Shaping a minibinder for a Stereum hirsutum protein

The target is the DUF1857-domain-containing protein from Stereum hirsutum.

Target sequence: MSAPNPSIAATRPVNPPGASPVLTIDQLWKGLVIKAREPHRFLEIFESCEVVKEEGTLISRRAKTRTGQIIAEDVHLYEPTICYFESGTFRVTNIVSYDSAGELQLTFSFANGIPGPNPEEALTNPVVAANKVGDAAVNHTLEAVRGLVRSGEIQ

Starting binder, 89 residues: GIDLENVLFNFNYILNQNGNKLTMKAKIKDEKLYLHIEQEIDGKKYSAYLTKKDDDLTEKEVIDLAVDLYKAFKKMIENGKISLDIYVK

A model of the two together, with the target as the first chain:
């Protein structure tokens, strides 16, 4: 049995001080569903995405990258809290939660495969690695969702 | 400023999903963008570089260049070469 790839999770406040507009949990959830169906609207590496099956809480999709790869994923949607992505051996979870003050938090977890060029950084410098994920994935997503609310696509 | 590591985040994630040991890195120096891709395959290291004279680039433009470099890199490997330099005006 080979050693598993490192894992990481990163959390960011949904509505940090000065956030405009302030996102409700329903608005955030709508944005996460759009990302699940149309990842190419959030991430420049994706060219397109085809939803090939949609049944209950499950979306099966085939995302095409601009580098010529097809990424097939099953996305399990547990509104308004969890998006769970299965792709090969990789597992990604988007989690919406409340902190002790009642403020919304968004967490992305990456099991058995960490984004970025230095996956071992999660073992040696876990806070630094988590902040890179928090900025590049979590905050990036929140800003895109905030943009969709600002433009009126999400009400 | 653009945060180059942030911009390349998903590029590197997607390209390493199957343990490919592939890395795309970027930096800005002297008002130029430098992209570097490298990959280890069967113990051999392959690399390619792209230099862009203009460093005032959007996220999309950086990803466009990274995709171009990736494609040239894979063709380089297919042709049996271990290194390549690309210069973009």
């Amino acid at each position: 049995m080979s050693a598993p790839n490192p894992s990481i999770a990163a959390t960011r406040p949904v509505n940090p001080p000065g956030a405009s507009p302030v996102l409700t949990i329903d608005q955030l959830w709508k944005g996460l569903v759009i990302k699940a169906r149309e990842p190419h609207r959030f991430l420049e590496i994706f060219e397109s995405c085809e939803v090939v099956k949609e049944e209950g809480t499950l979306i099966s999709r085939r995302a095409k990258t601009r580098t010529g790869q097809i990424i097939a994923e099953d996305v399990h949607l547990y509104e308004p809290t969890i998006c769970y992505f299965e792709s090969g051996t990789f597992r990604v979870t988007n989690i919406v939660s409340y902190d002790s003050a009642g403020e919304l938090q968004l967490t992305f977890s990456f099991a058995n495969g960490i984004p970025g060029p230095n996956p071992e950084e999660a073992l040696t410098n876990p806070v630094v690695a988590a902040n890179k994920v928090g900025d590049a994935a979590v905050n990036h997503t929140l800003e895109a969702v905030r943009g969709l609310v600002r433009s009126g696509e999400i009400q | 400023g653009i945060d180059l590591e942030n911009v390349l985040f998903n590029f590197n994630y997607i390209l390493n999903q199957n343990g490919n040991k592939l890395t795309m890195k970027a930096k800005i120096k002297d008002e130029k963008l430098y992209l570097h891709i490298e990959q280890e395959i069967d113990g051999k290291k392959y690399s390619a570089y792209l230099t862009k004279k203009d460093d005032d680039l959007t996220e999309k433009e950086v990803i466009d260049l990274a995709v171009d470099l990736y494609k040239a890199f894979k063709k380089m490997i297919e042709n049996g070469k271990i290194s390549l330099d690309i210069y973009v005006k």

Every structure and binding outcome here is a computer prediction, not a measurement.

1. The first step tries Y13->T and Q17->M in the binder's first helix, where Y13 rests on target F110 and P115, and Q17 on target F90. Keep, cut, or indifferent? Keep; predicted binding improves. T13 gives up F110 but hydrogen-bonds to the backbone of target G116, while M17 reaches both I71 and F90. Methionine plausibly suits that greasy patch better than a polar amide, though either change could be responsible. This design becomes the template, the best so far, on which further changes are made.

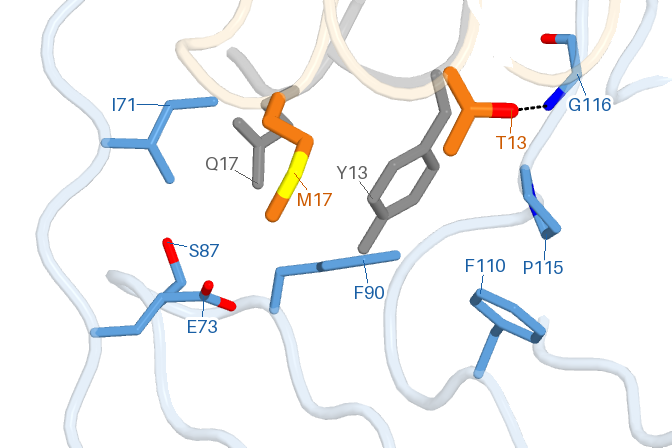
Y13->T and Q17->M near target I71, F90, F110, P115 and G116, with old side chains gray, new ones orange and target residues blue. Here and below, any dashes link polar atoms that lie close in one sampled model; a bond that most other predictions lack is treated as absent in the text.

2. Next come N12->W, L15->W, N18->V and D64->E. Binder N12 touches target P117, L15 meets T67 and makes a backbone hydrogen bond to Q69, N18 grazes Q69, and D64 forms a salt bridge with R66. Is this a stronger or a weaker candidate? Weaker, the prediction says, so the template stands. The binder shifts, with both tryptophans lying along the target's P115–P117 loop. V18 has no steady partner and E64 only brushes R66. The bulky rings may force the move, but the lost salt bridge could also matter.

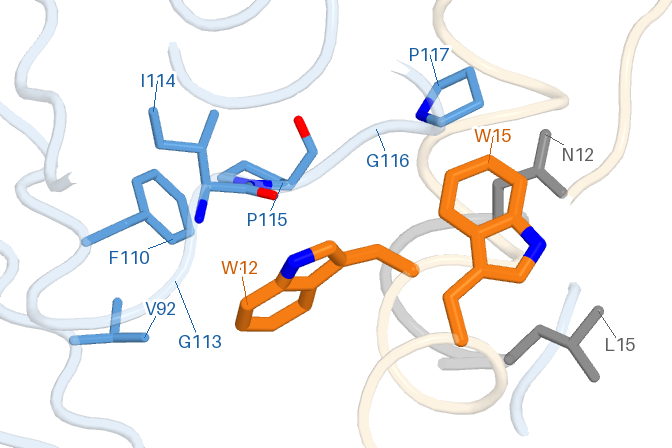
N12->W and L15->W beside target F110 and the loop from G113 to P117.

3. L15->N replaces the binder's leucine beside target T67 and Q69, and N20->S alters a loop residue that skims Q69. What is the expected outcome? Probably diminished binding, and neither change is kept. N15 leaves T67 and hardly reaches Q69, while S20 makes no lasting contact. Losing leucine's nonpolar surface is a likely cost.

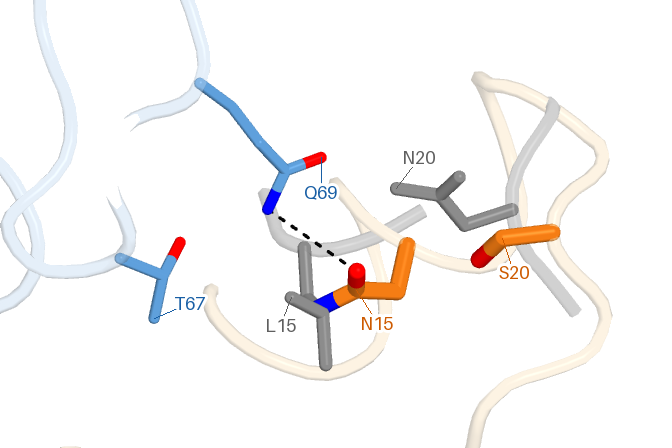
L15->N and N20->S with target T67 and Q69.

4. This step combines N6->F, N12->M, M17->L and E59->Q. Binder N6 lies against target D135 and A136, N12 against P117, M17 against I71 and F90, and E59 against E44. Keep them or cut them? Cut; modelled binding worsens. The binder moves, F6 finds target L43, A136 and H140, and M12 finds F90, F110 and P115. But L17 loses F90, Q59 lets go of E44, and binder F9 leaves G116, K132 and V133. The new hydrophobic contacts apparently do not repay those lost.

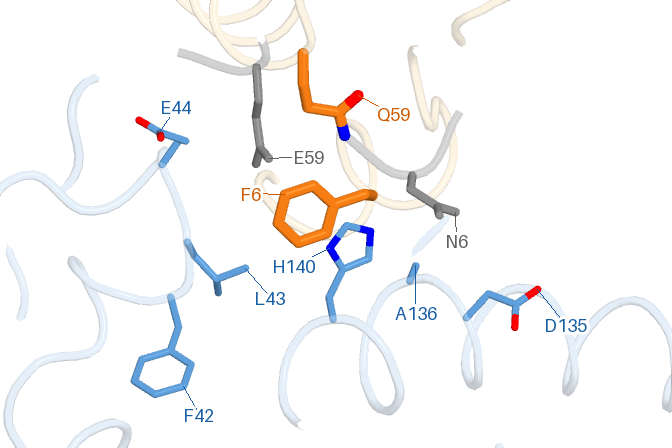
N6->F and E59->Q near target L43, E44, D135, A136 and H140.

5. Now take N12->E, E59->L, I63->N and D64->M. Binder N12 touches target P117, while in the second helix E59 and I63 touch E44 and D64 pairs with R66. Would the variant bind more strongly or more weakly? Much more weakly, by prediction, so it is dropped. E12 lies by G116, L59 has no steady contact, and N63 stays at E44. M64 still touches R66 but cannot pair with its positive charge, one plausible cause among several.

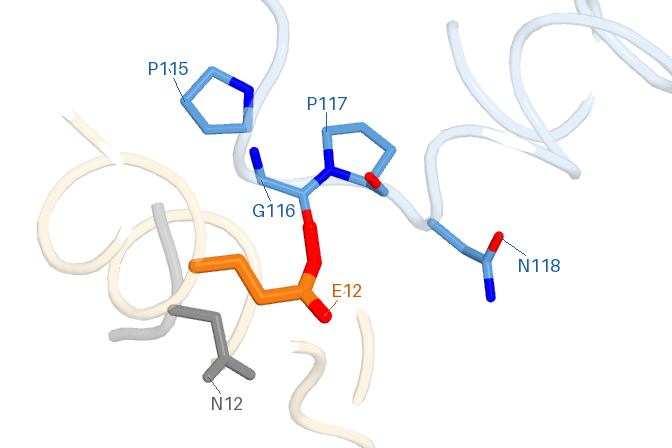
N12->E beside target P115, G116, P117 and N118.

6. F11->Q removes a binder ring that sits on target I45 and T67, and K60->N shortens a side chain touching target E44. What should we expect? Probably far poorer binding, and the template stays. The model cannot place this binder reliably, so there are no new contacts to read. Losing hydrophobic cover for I45 could hurt, as could losing a positive charge near E44.

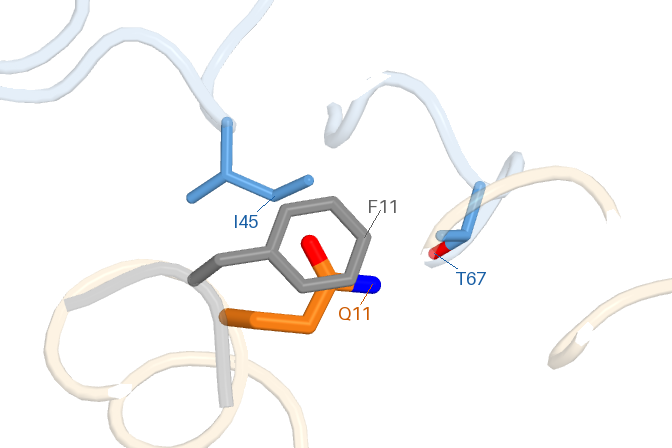
F11->Q with target I45 and T67.

7. Here the changes are F9->V, L15->I, N20->D and Y70->N. Binder F9 fits between the target's P115–P117 loop and the helix bearing K132, V133 and A136. L15 and Y70 both touch target T67, and N20 grazes Q69. What's the call? Cut; predicted binding falls sharply. No trustworthy bound arrangement emerges. Shrinking two aromatic side chains may remove too much contact surface, but no single change can be blamed.

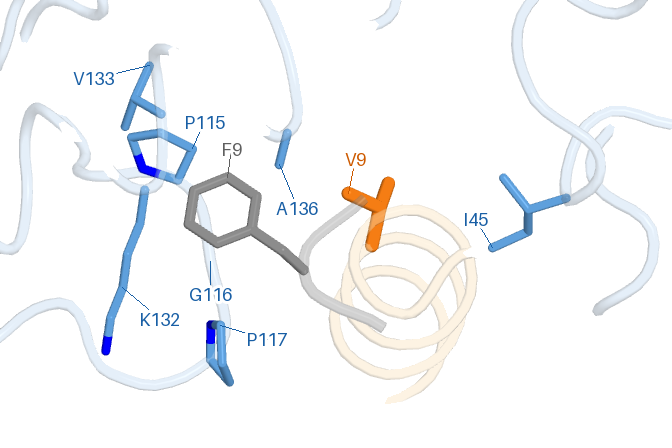
F9->V near target P115–P117, K132, V133 and A136, with the variant laid onto the earlier design's pose.

8. L15->D comes alone, at the binder position that touches target T67 and bonds through its backbone to Q69. Stronger candidate or weaker? Far weaker, it seems from the model, and leucine stays. D15 has no steady contact and the binder shifts. Farther along the helix, binder E5 loses its salt bridge to target K132, and N6 leaves D135 and A136. Aspartate is short, charged and poor at forming helices, so it probably cannot seat this helix as leucine does.

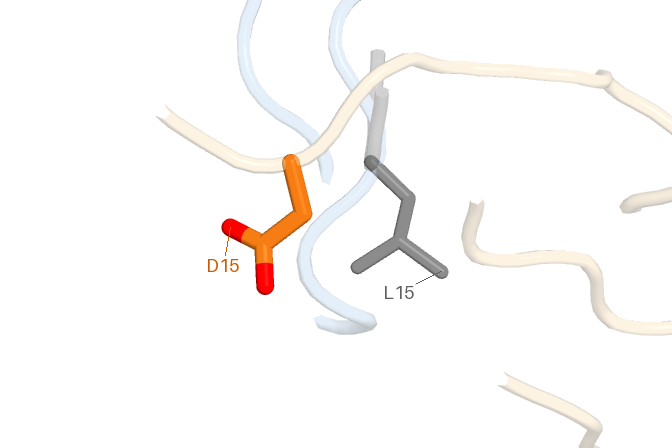
L15->D, with the old binder laid onto the new pose and no target residue close enough to draw.

9. I63->F and K71->S alter the binder's second helix, where I63 touches target E44 and K71 just reaches R66. What is the expected effect on binding? Probably a decline, so both are discarded. F63 spreads across E44, I45 and R66, and S71 contacts nothing steadily. Meanwhile binder N10 loses a hydrogen bond to the backbone of target A136, and F9 loses K132. The larger ring may gain locally at the first helix's expense.

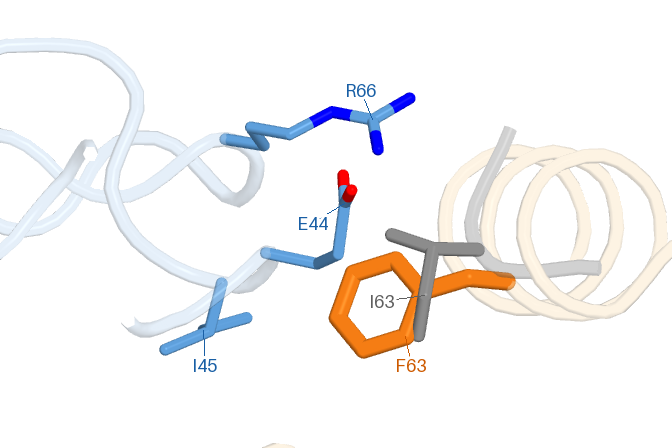
I63->F with target E44, I45 and R66.

10. N10->M replaces a binder asparagine that touches target L43 and A136 and hydrogen-bonds to the A136 backbone. Keep, cut, or indifferent? Keep; computed binding improves, giving a new template. M10 gives up the hydrogen bond and nestles against L43 and A137, while binder F9 and T13 pick up target I114. These surroundings are largely nonpolar, so a flexible hydrophobic side chain seems worth more than the bond.

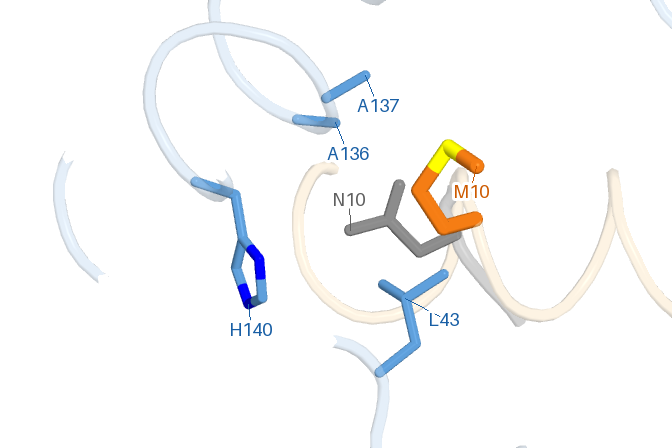
N10->M among target L43, A136, A137 and H140.

11. F9->I exchanges the binder's ring, now against target I114, K132, V133 and A136, for a smaller branched side chain. Does that make a stronger or a weaker binder? Weaker, the model suggests, and F9 stays in this step. I9 keeps K132 and A136, trades I114 and V133 for P115 and G116, and forms a backbone-to-backbone hydrogen bond with G116. Isoleucine may fill the space less well in this template, though the contacts alone do not settle it.

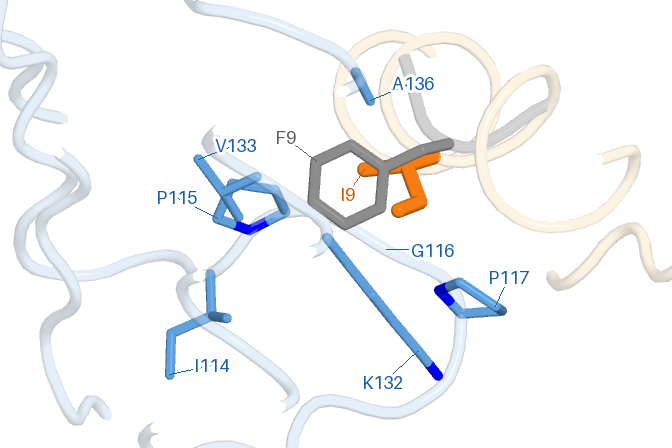
F9->I between target I114–P117 and K132, V133 and A136.

12. F9->I returns alongside L4->P, T13->Y and N18->D. Binder F9 sits as before, L4 has no steady target contact, T13 touches target I114 and P115, and N18 skims Q69, I70 and I71. What is the expected outcome? Probably improved binding, and all four enter the template. Y13 covers target F90, V92, F110 and P115, D18 hydrogen-bonds to Q69, and M10 extends to F110 and P115. I9 repeats its contacts from step 11, and P4 stays off the target. Since F9->I alone does worse, the gain seems to need its companions. Perhaps the smaller I9 complements the tyrosine, whose removal was part of the gain in step 1.

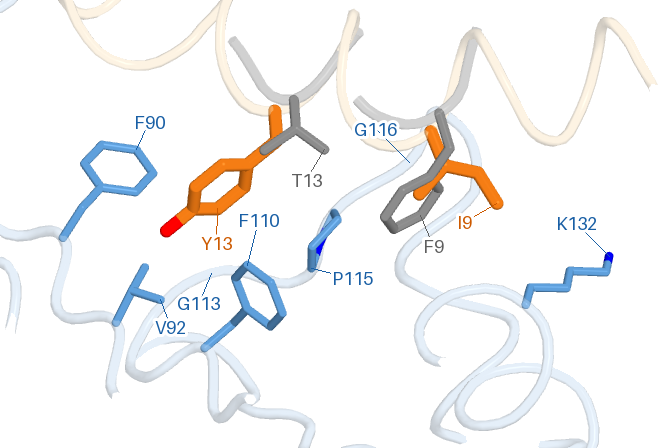
F9->I and T13->Y near target F90, V92, F110, P115, G116 and K132.

13. K74->M changes a residue in the binder's second helix that has no lasting contact with the target. Keep it, cut it, or shrug? Shrug; predicted binding is about flat, and the template retains K74. M74 finds no partner either, which is probably why it matters so little.

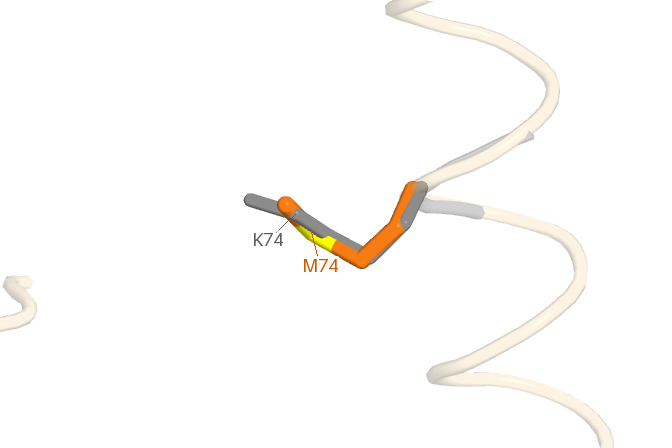
K74->M, with no target residue close enough to draw.

14. N6->E puts a charge where binder N6 touches target A136 and hydrogen-bonds to the backbone of K132. Stronger or weaker? Neither; the prediction is roughly equivalent, and N6 stays. E6 loses the hydrogen bond and lies against A136 and the like-charged D135. That looks unfavorable, and the contacts do not explain why it costs so little.

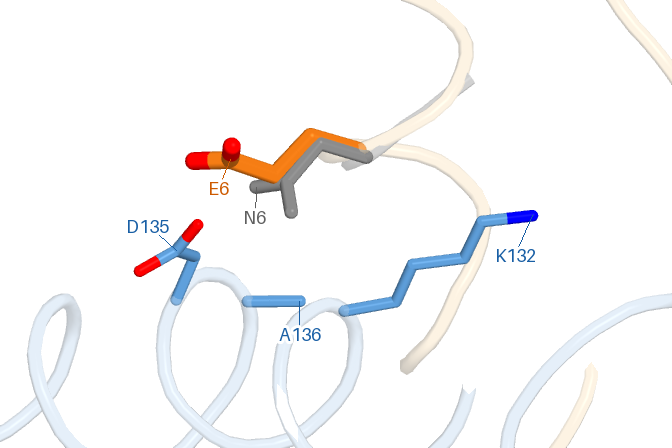
N6->E with target K132, D135 and A136.

15. F11->L, N12->S, I14->L and L15->H all fall in the binder's first helix. F11 touches target I45, N12 touches G116 and P117, I14 meets I45 and F46, and L15 holds T67 and Q69. How is binding expected to respond? Probably with a large drop, leaving the template unchanged. L11 keeps I45, but S12 moves to P115, L14 to T67 and H15 to G116. The helix seems to sit differently, suggesting that shape matters here as well as hydrophobicity.

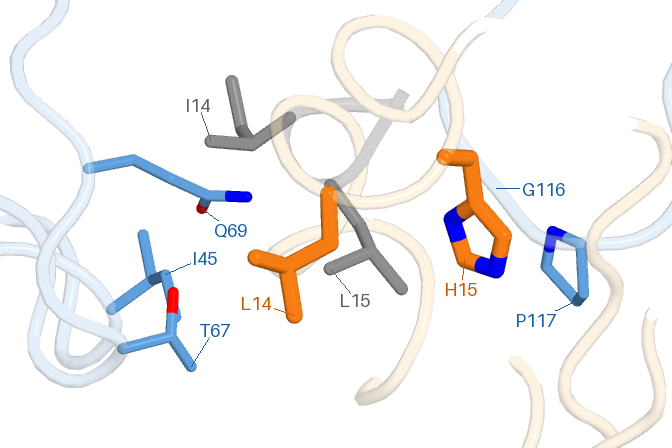
I14->L and L15->H near target I45, T67, Q69, G116 and P117, with the old binder laid onto the new pose.

16. T23->F alters a binder strand residue touching target P117, and K71->R a binder lysine that grazes target R66. Keep, cut, or indifferent? Indifferent; modelled binding hardly moves, and neither is adopted. F23 only brushes G116 and P117, while R71 hydrogen-bonds to the R66 backbone. These may be peripheral positions, or a small loss and gain may cancel.

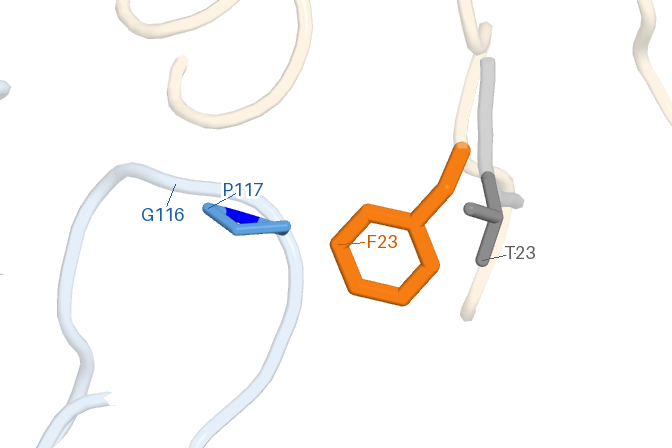
T23->F beside target G116 and P117.

17. This step makes Y13->S, I14->A, D64->N and V67->E. Binder Y13 covers target F90, V92, F110 and P115, I14 meets I45 and F46, D64 forms its salt bridge with R66, and V67 leans on R66. Is the candidate stronger or weaker? Much weaker in the prediction, so it is set aside. S13 retains only P115, and A14 touches I45 and T65 but loses F46. N64 hydrogen-bonds to R66 while E67 takes over the salt bridge. With that charge pair replaced, lost hydrophobic bulk is the likelier cause.

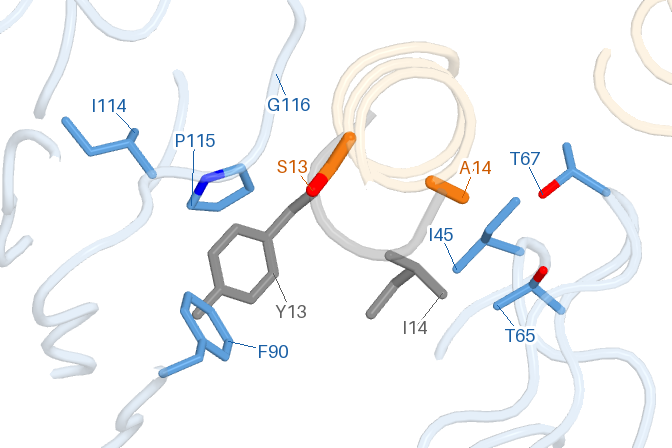
Y13->S and I14->A near target I45, T65, T67, F90 and P115.

The best design is the template from step 12, predicted to bind far better than the start, with a confidently modelled interface. Its net changes are L4->P, F9->I, N10->M, Q17->M and N18->D, with Y13 restored.

Final binder: GIDPENVLIMFNYILNMDGNKLTMKAKIKDEKLYLHIEQEIDGKKYSAYLTKKDDDLTEKEVIDLAVDLYKAFKKMIENGKISLDIYVK

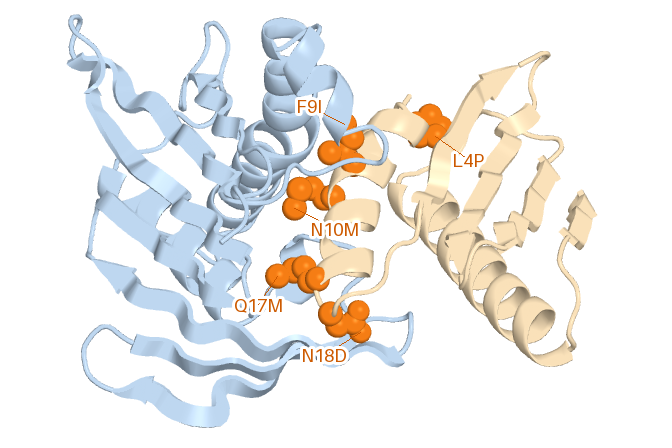
The final complex, with the target pale blue, the binder pale orange and side chains that differ from the start shown as orange spheres.

So what does this target want? The predictions favor a first helix rich in hydrophobic side chains. The clearest single-change evidence supports methionine at binder position 10, against target L43, F110, P115 and A137, and leucine at 15, beside target T67. From grouped changes, they also favor binder F11 and I14 over target I45 and F46, Y13 across F90, V92 and F110, and M17 against I71 and F90. Position 9 carries a hydrophobic side chain between the target's P115 loop and A136, with isoleucine favored only together with the other changes of step 12.

Around this core, the favored design has polar partners: binder D18 for target Q69, and an aspartate at 64 for target R66, with binder E59, K60 and I63 along target E44. Binder positions 6, 23, 71 and 74 appear tolerant of the changes in steps 13, 14 and 16. The predictions argue against aspartate at 15 and, less directly, against shrinking the hydrophobic side chains at 11, 13 and 14 together with their neighbors, or adding bulk that pushes the first helix out of place.